Researcher: The target is a DUF1905 domain-containing protein from Deinococcus: MKVRFTDGRVRVRIDDLELAALHAGTALRVQVPWEGGGWSLTLDPVLGHTVGEHGRLRVGVRDVLDTLSDPDREGVVLPGPPSVNVEKDYGPQHT

The starting nanobody, numbered sequentially along its chain, is: QVQLVESGGGLVQAGGSLRLSCAASGRTFGIAAMGWYRQAPGKQRELVAAINILGIIKYGDFVKGRFTISRGNAKNTVYLQMNSLSVEDTAVYYCAASNEIDTSGLSFRVEDMDYWGQGTQVTVSS

The two are predicted to dock like this:
Amino acid sequence: MKVRFTDGRVRVRIDDLELAALHAGTALRVQVPWEGGGWSLTLDPVLGHTVGEHGRLRVGVRDVLDTLSDPDREGVVLPGPPSVNVEKDYGPQHT
Amino acid sequence: QVQLVESGGGLVQAGGSLRLSCAASGRTFGIAAMGWYRQAPGKQRELVAAINILGIIKYGDFVKGRFTISRGNAKNTVYLQMNSLSVEDTAVYYCAASNEIDTSGLSFRVEDMDYWGQGTQVTVSS
Repeated sequence: MKVRFTDGRVRVRIDDLELAALHAGTALRVQVPWEGGGWSLTLDPVLGHTVGEHGRLRVGVRDVLDTLSDPDREGVVLPGPPSVNVEKDYGPQHT
Repeated sequence: QVQLVESGGGLVQAGGSLRLSCAASGRTFGIAAMGWYRQAPGKQRELVAAINILGIIKYGDFVKGRFTISRGNAKNTVYLQMNSLSVEDTAVYYCAASNEIDTSGLSFRVEDMDYWGQGTQVTVSS
């Protein structure tokens, strides 16, 4: 899973295996430790909205899984704050 | 908006050691990976060593255990300890950084880096 923060936006890119894991009900997480506990981002396939507390951002993707599986769609935009783009990763790690 | 400054390059005899340092300044909060890349005259720039904020490390195949990348106590600093240097290690060494977190550890290619330093010359004499 690839994550980038820019200008009040979060971009998350996921590959086919990660999308399949979401469909199977498995959350995807990145956790970054630092002084005072760090932060985390979770794509949560059971949650229907985004919640954040104490340096944890849980992005609810329950209602967009079918859209992410559509071969004609490159991703979804979940309105903020923060705005979260969840995109399909066609990058070189598959090739 | 990110500036990378390398130091520690110079002339060293074969078999010797050097320690390179890179400090990032500016809008550094989003930096998720830092690394060292080198370019010899007439060659393509290549990965030497890189580390991300998840603690994933990758070395170029030519390193063969001679070099060690580490992060400083200030998380915007990266070091390269270079031991057992040979003439083939003569190159300009560049610090680079990326804003992208990759849980696979596959995003350390030259093409994946967002910011570059000016480079520091390392010259190994026989």

Modeller: Every structure and change in binding described here is a computational prediction, not an experimental observation.

Researcher: What does I101L+R109G, in the binder's CDR3, do?

Modeller: It outperforms the start in silico and becomes the incumbent. Like isoleucine, L101 forms a backbone hydrogen bond with target V3 and rests against target W39, though it no longer packs against V3. Glycine removes R109's faint contact with target P92, and binder L54 gains contact with target V32. Neither mutation can be credited separately.

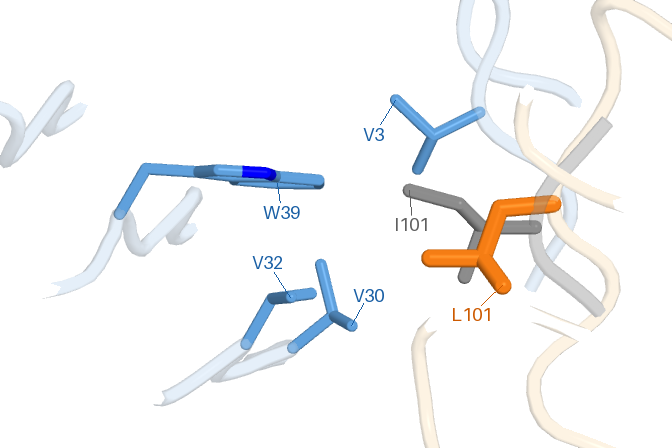
I101L beside target V3, V30, V32 and W39, with the old side chain gray, the new one orange and target residues blue. Only one of the repeated predictions is pictured each time, with dashes for its possible hydrogen bonds; the text follows the consensus of the predictions, so the two can differ.

Researcher: And L101Y at the same position?

Modeller: It ranks far lower than the incumbent. No reliable pose emerges, so the new contacts are unknown. Tyrosine may be too bulky or polar for leucine's place beside target W39.

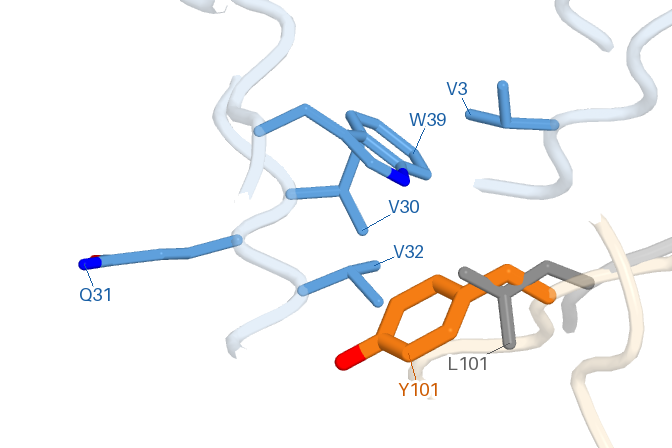
L101Y with target V3, V30, Q31, V32 and W39.

Researcher: What about S98W+N99D, earlier in CDR3?

Modeller: The pair is predicted to be strongly deleterious. Binder S98 has no stable target contact, while N99 lies against target R4. An aspartate might seem suited to that arginine, but the variant cannot be placed confidently. The large tryptophan could disturb the loop, although either mutation may be responsible.

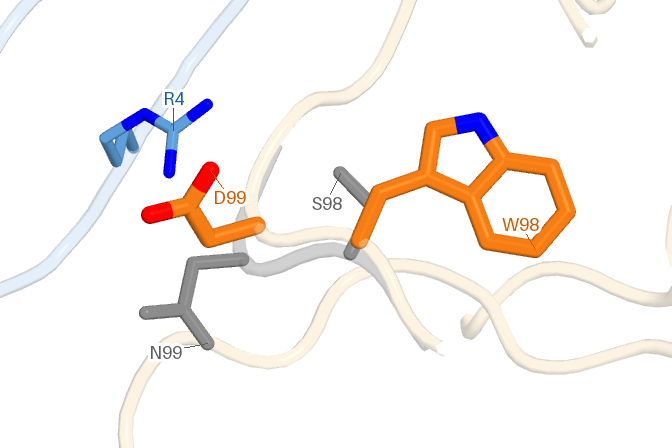
S98W+N99D laid onto the incumbent's pose, with target R4.

Researcher: How does I53R+D102E fare, spanning CDR2 and CDR3?

Modeller: It underperforms badly in silico, with no dependable pose. In the incumbent, I53 touches target V32 and D102 touches target K2. Arginine would bring a charge to a hydrophobic contact and glutamate lengthens the acidic side chain, but their effects cannot be separated here.

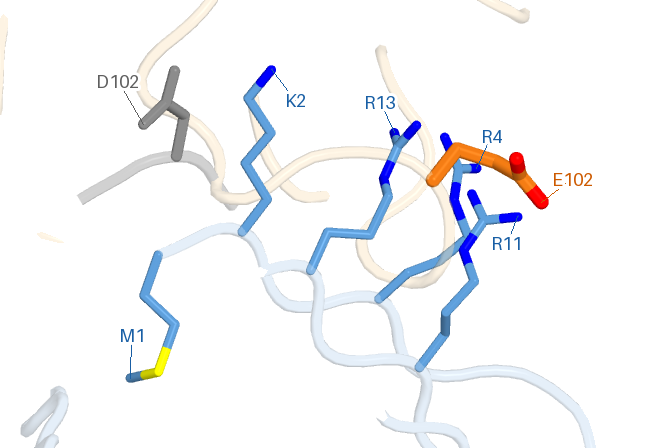
D102E laid onto the incumbent's pose, with target M1, K2, R4, R11 and R13.

Researcher: And I53V+L106G, in the same two loops?

Modeller: This is predicted to be beneficial, and both mutations carry forward. The smaller valine keeps the hydrophobic contact with target V32. Binder position 106 has no persistent target contact before or after, so the contacts do not explain the gain.

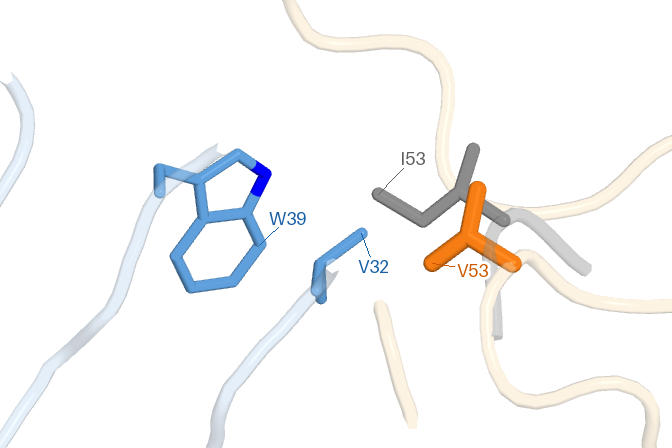
I53V with target V32 and W39.

Researcher: What does D102E do alone?

Modeller: It ranks far lower. Glutamate still lies against target K2 and even adds a salt bridge to it, while binder T103 gains packing with target M1. Those additions do not account for the loss; perhaps the longer side chain fits the loop poorly. An extra salt bridge does not guarantee a better design.

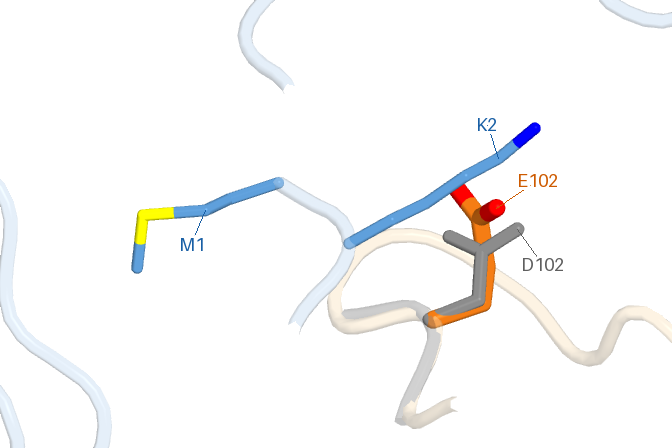
D102E with target M1 and K2.

Researcher: What happens with L54F in CDR2?

Modeller: It is predicted to be very harmful. Both side chains meet target V30. Binder L101 now reaches V30 too, while binder N99 loses its contact with target R4. The aromatic ring may shift how CDR3 sits on the target.

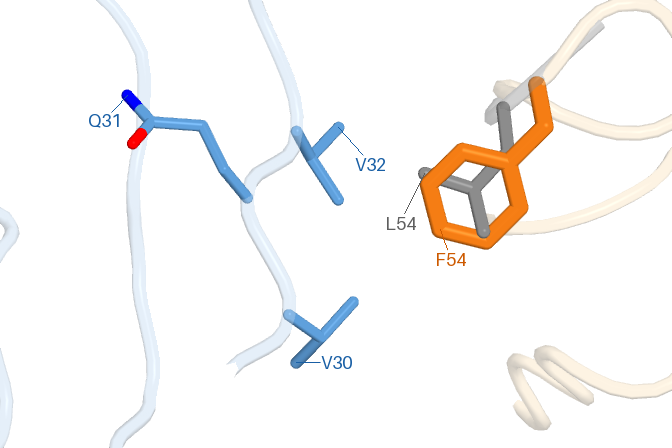
L54F with target V30, Q31 and V32.

Researcher: And R27N in CDR1?

Modeller: That is predicted to be neutral, and the incumbent stays. Binder R27 forms a salt bridge with D7 in a target loop, whereas asparagine makes no lasting contact. The bridge apparently contributes little.

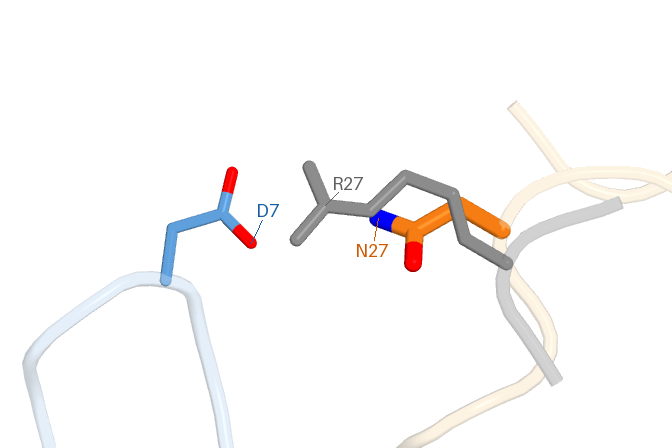
R27N with target D7.

Researcher: How about S107Y in CDR3?

Modeller: It underperforms by a wide margin in silico. The serine only grazes target K2, and the tyrosine variant has no trustworthy pose. There may be little room for a ring, even at a position so lightly engaged.

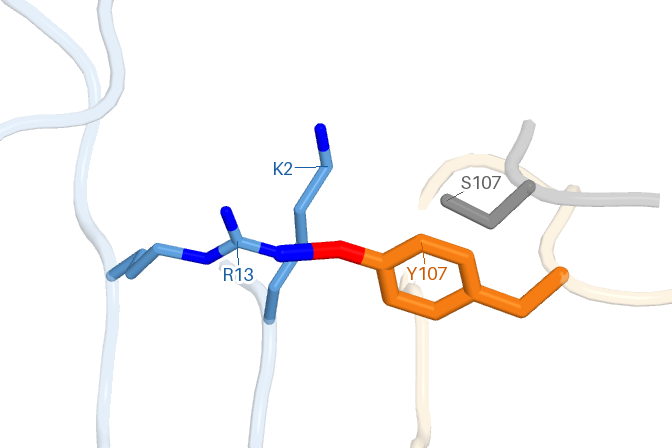
S107Y with target K2 and R13.

Researcher: What of D102M+S107F?

Modeller: It ranks far lower, and its placement is uncertain. Methionine removes the negative charge beside target K2, and phenylalanine again replaces the small serine near that lysine with a ring. Either could hurt, given the single mutations at these positions.

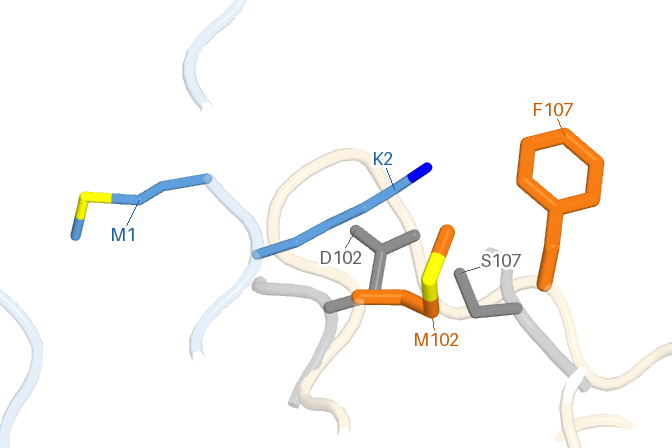
D102M+S107F laid onto the incumbent's pose, with target M1 and K2.

Researcher: What does N99L do in CDR3?

Modeller: It is predicted to be helpful and joins the incumbent. Leucine lies against target R4, as asparagine does, and may better suit the nonpolar stretch of the arginine side chain. Elsewhere, binder E100 gains a salt bridge with target R11, and K75 in the binder's framework comes against target W34.

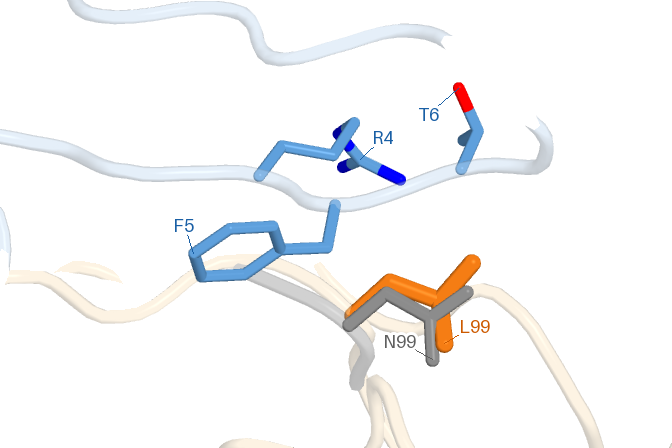
N99L with target R4, F5 and T6.

Researcher: And L99Y+L101Y?

Modeller: Together they are predicted to be highly deleterious. Binder Y101 keeps the backbone bond to target V3 and contacts target V3, F5 and V32 as well as W39. However, binder Y99 only brushes target V3 and R4, and binder R27, F29 and K75 lose their respective contacts with target D7, F5 and W34. The rings may gain local packing at the expense of the wider fit.

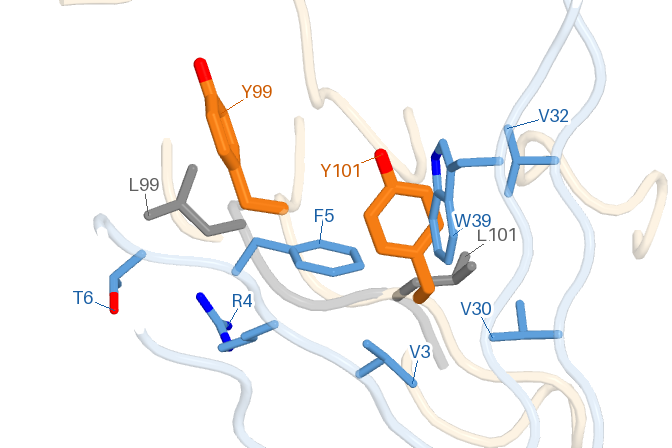
L99Y+L101Y with target residues including V3, R4, F5, V32 and W39.

Researcher: What about L99N+L101I, restoring both starting residues?

Modeller: It ranks lower. The contacts with target R4, V3 and W39 persist, but binder E100 loses its salt bridge with target R11. That mirrors N99L and supports leucine at 99, while leaving the choice between leucine and isoleucine at 101 unresolved.

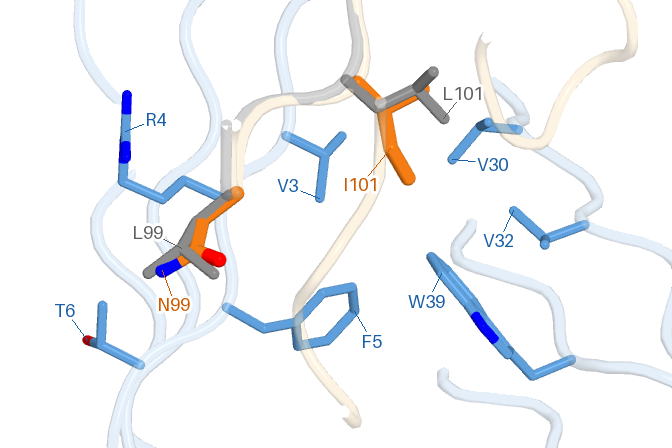
L99N+L101I with target residues including V3, R4 and W39.

Researcher: How does V53M+L54Y fare in CDR2?

Modeller: It underperforms in silico. Methionine still meets target V32 and tyrosine still meets target V30, so the contacts offer no clear cause. Taken with L54F, it suggests that these valines favor modestly sized aliphatic partners.

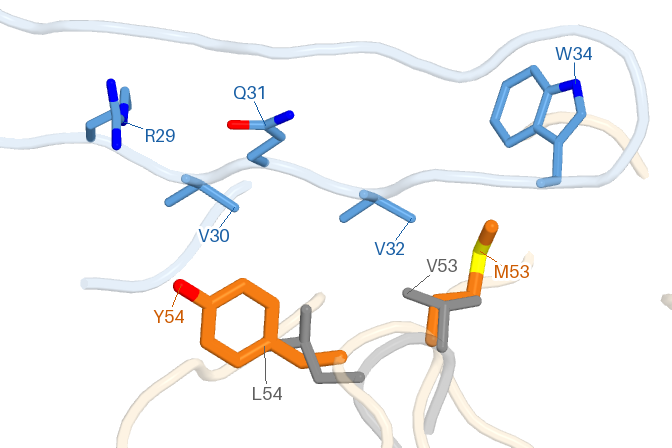
V53M+L54Y with target R29, V30, Q31, V32 and W34.

Researcher: And S104Y+F108L in CDR3?

Modeller: The pair is predicted to be harmless but no better, so it is not kept. Neither original residue holds a steady target contact. Tyrosine skims target M1, D15 and E18, while L108 remains unengaged. Binder E100 trades its salt bridge with target R4 for one with R13, and binder T103 gains packing with target M1, with no evident net benefit.

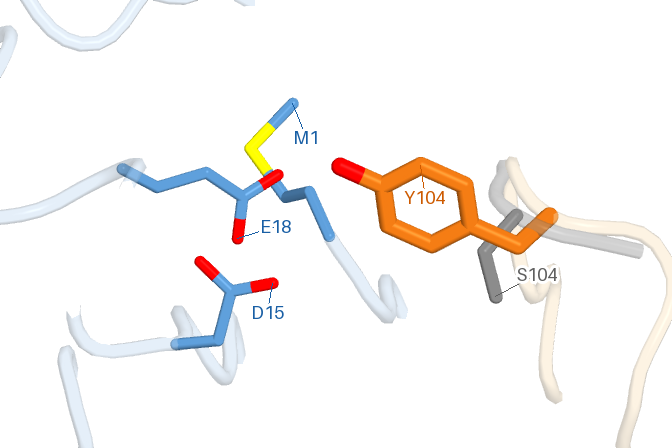
S104Y with target M1, D15 and E18.

Researcher: What does R27N+E100R do?

Modeller: It ranks far lower and yields no reliable pose. In the incumbent, R27 pairs with target D7, while E100 touches target K2 and forms salt bridges with target R4 and R11. Since R27N alone is predicted to be neutral in an earlier incumbent, E100R is the likelier cause: it puts a positive charge among positive side chains.

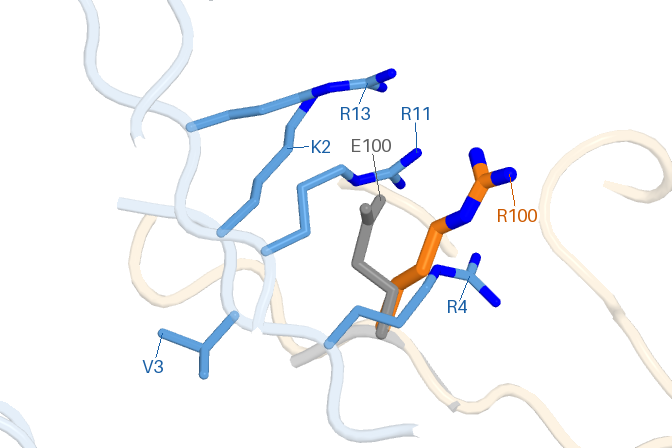
E100R laid onto the incumbent's pose, with target K2, V3, R4, R11 and R13.

Researcher: And V53R+D102E?

Modeller: It is predicted to be severely harmful, and the binder cannot be positioned with confidence. It alters the partners of target V32 and K2. D102E already carries a large penalty alone, so any further cost of arginine beside the hydrophobic V32 remains an inference.

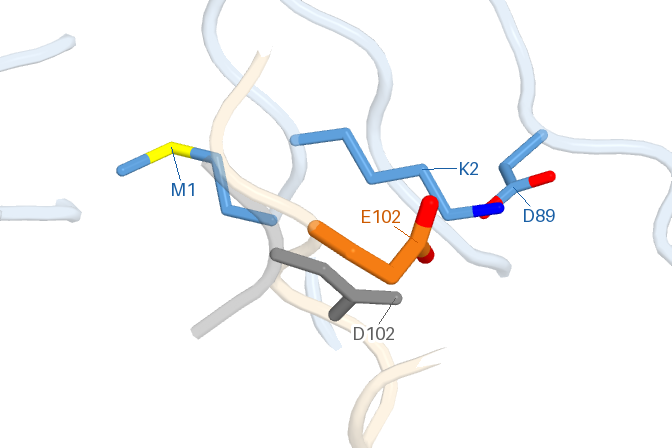
D102E laid onto the incumbent's pose, with target M1, K2 and D89.

Researcher: Which design ranks highest overall?

Modeller: The one carrying I53V+N99L+I101L+L106G+R109G. It far outperforms the start in silico, and its interface is predicted with moderate confidence. Its sequence is: QVQLVESGGGLVQAGGSLRLSCAASGRTFGIAAMGWYRQAPGKQRELVAAINVLGIIKYGDFVKGRFTISRGNAKNTVYLQMNSLSVEDTAVYYCAASLELDTSGGSFGVEDMDYWGQGTQVTVSS

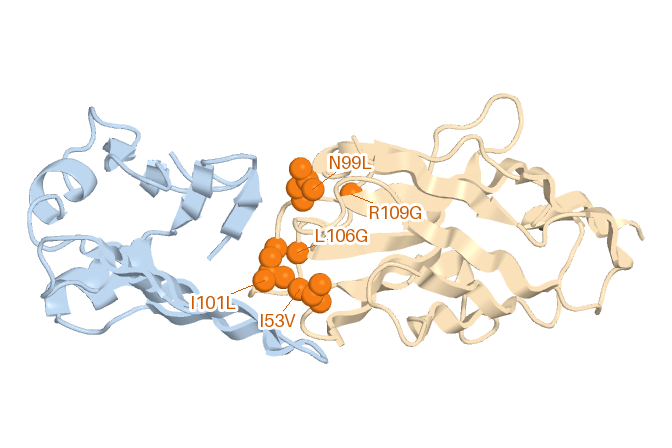
The final complex, with the target pale blue, the binder pale orange and side chains that differ from the start as orange spheres.

Researcher: What does this target want from a binder?

Modeller: The predictions favor a CDR3 that runs along the target's first residues, with backbone hydrogen bonds from binder L101 to target V3 and from binder T103 to target M1. Acidic side chains meet the target's basic patch: binder E100 pairs with R4 and R11, binder D114 pairs with R4, and binder position 102 prefers the short aspartate beside K2.

Around these, the favored packing is mostly aliphatic, with binder L99 on target R4, L101 on target W39, V53 on target V32 and L54 on target V30. Binder F29 and K75 add contacts with target F5 and W34, while the salt bridge from binder R27 appears dispensable.

In the binder, the predictions argue against aromatic rings at 54, 101 and 107, and against glutamate at 102. On the less direct evidence of paired mutations, they also disfavor arginine at 100, and possibly arginine at 53 and tyrosine at 99.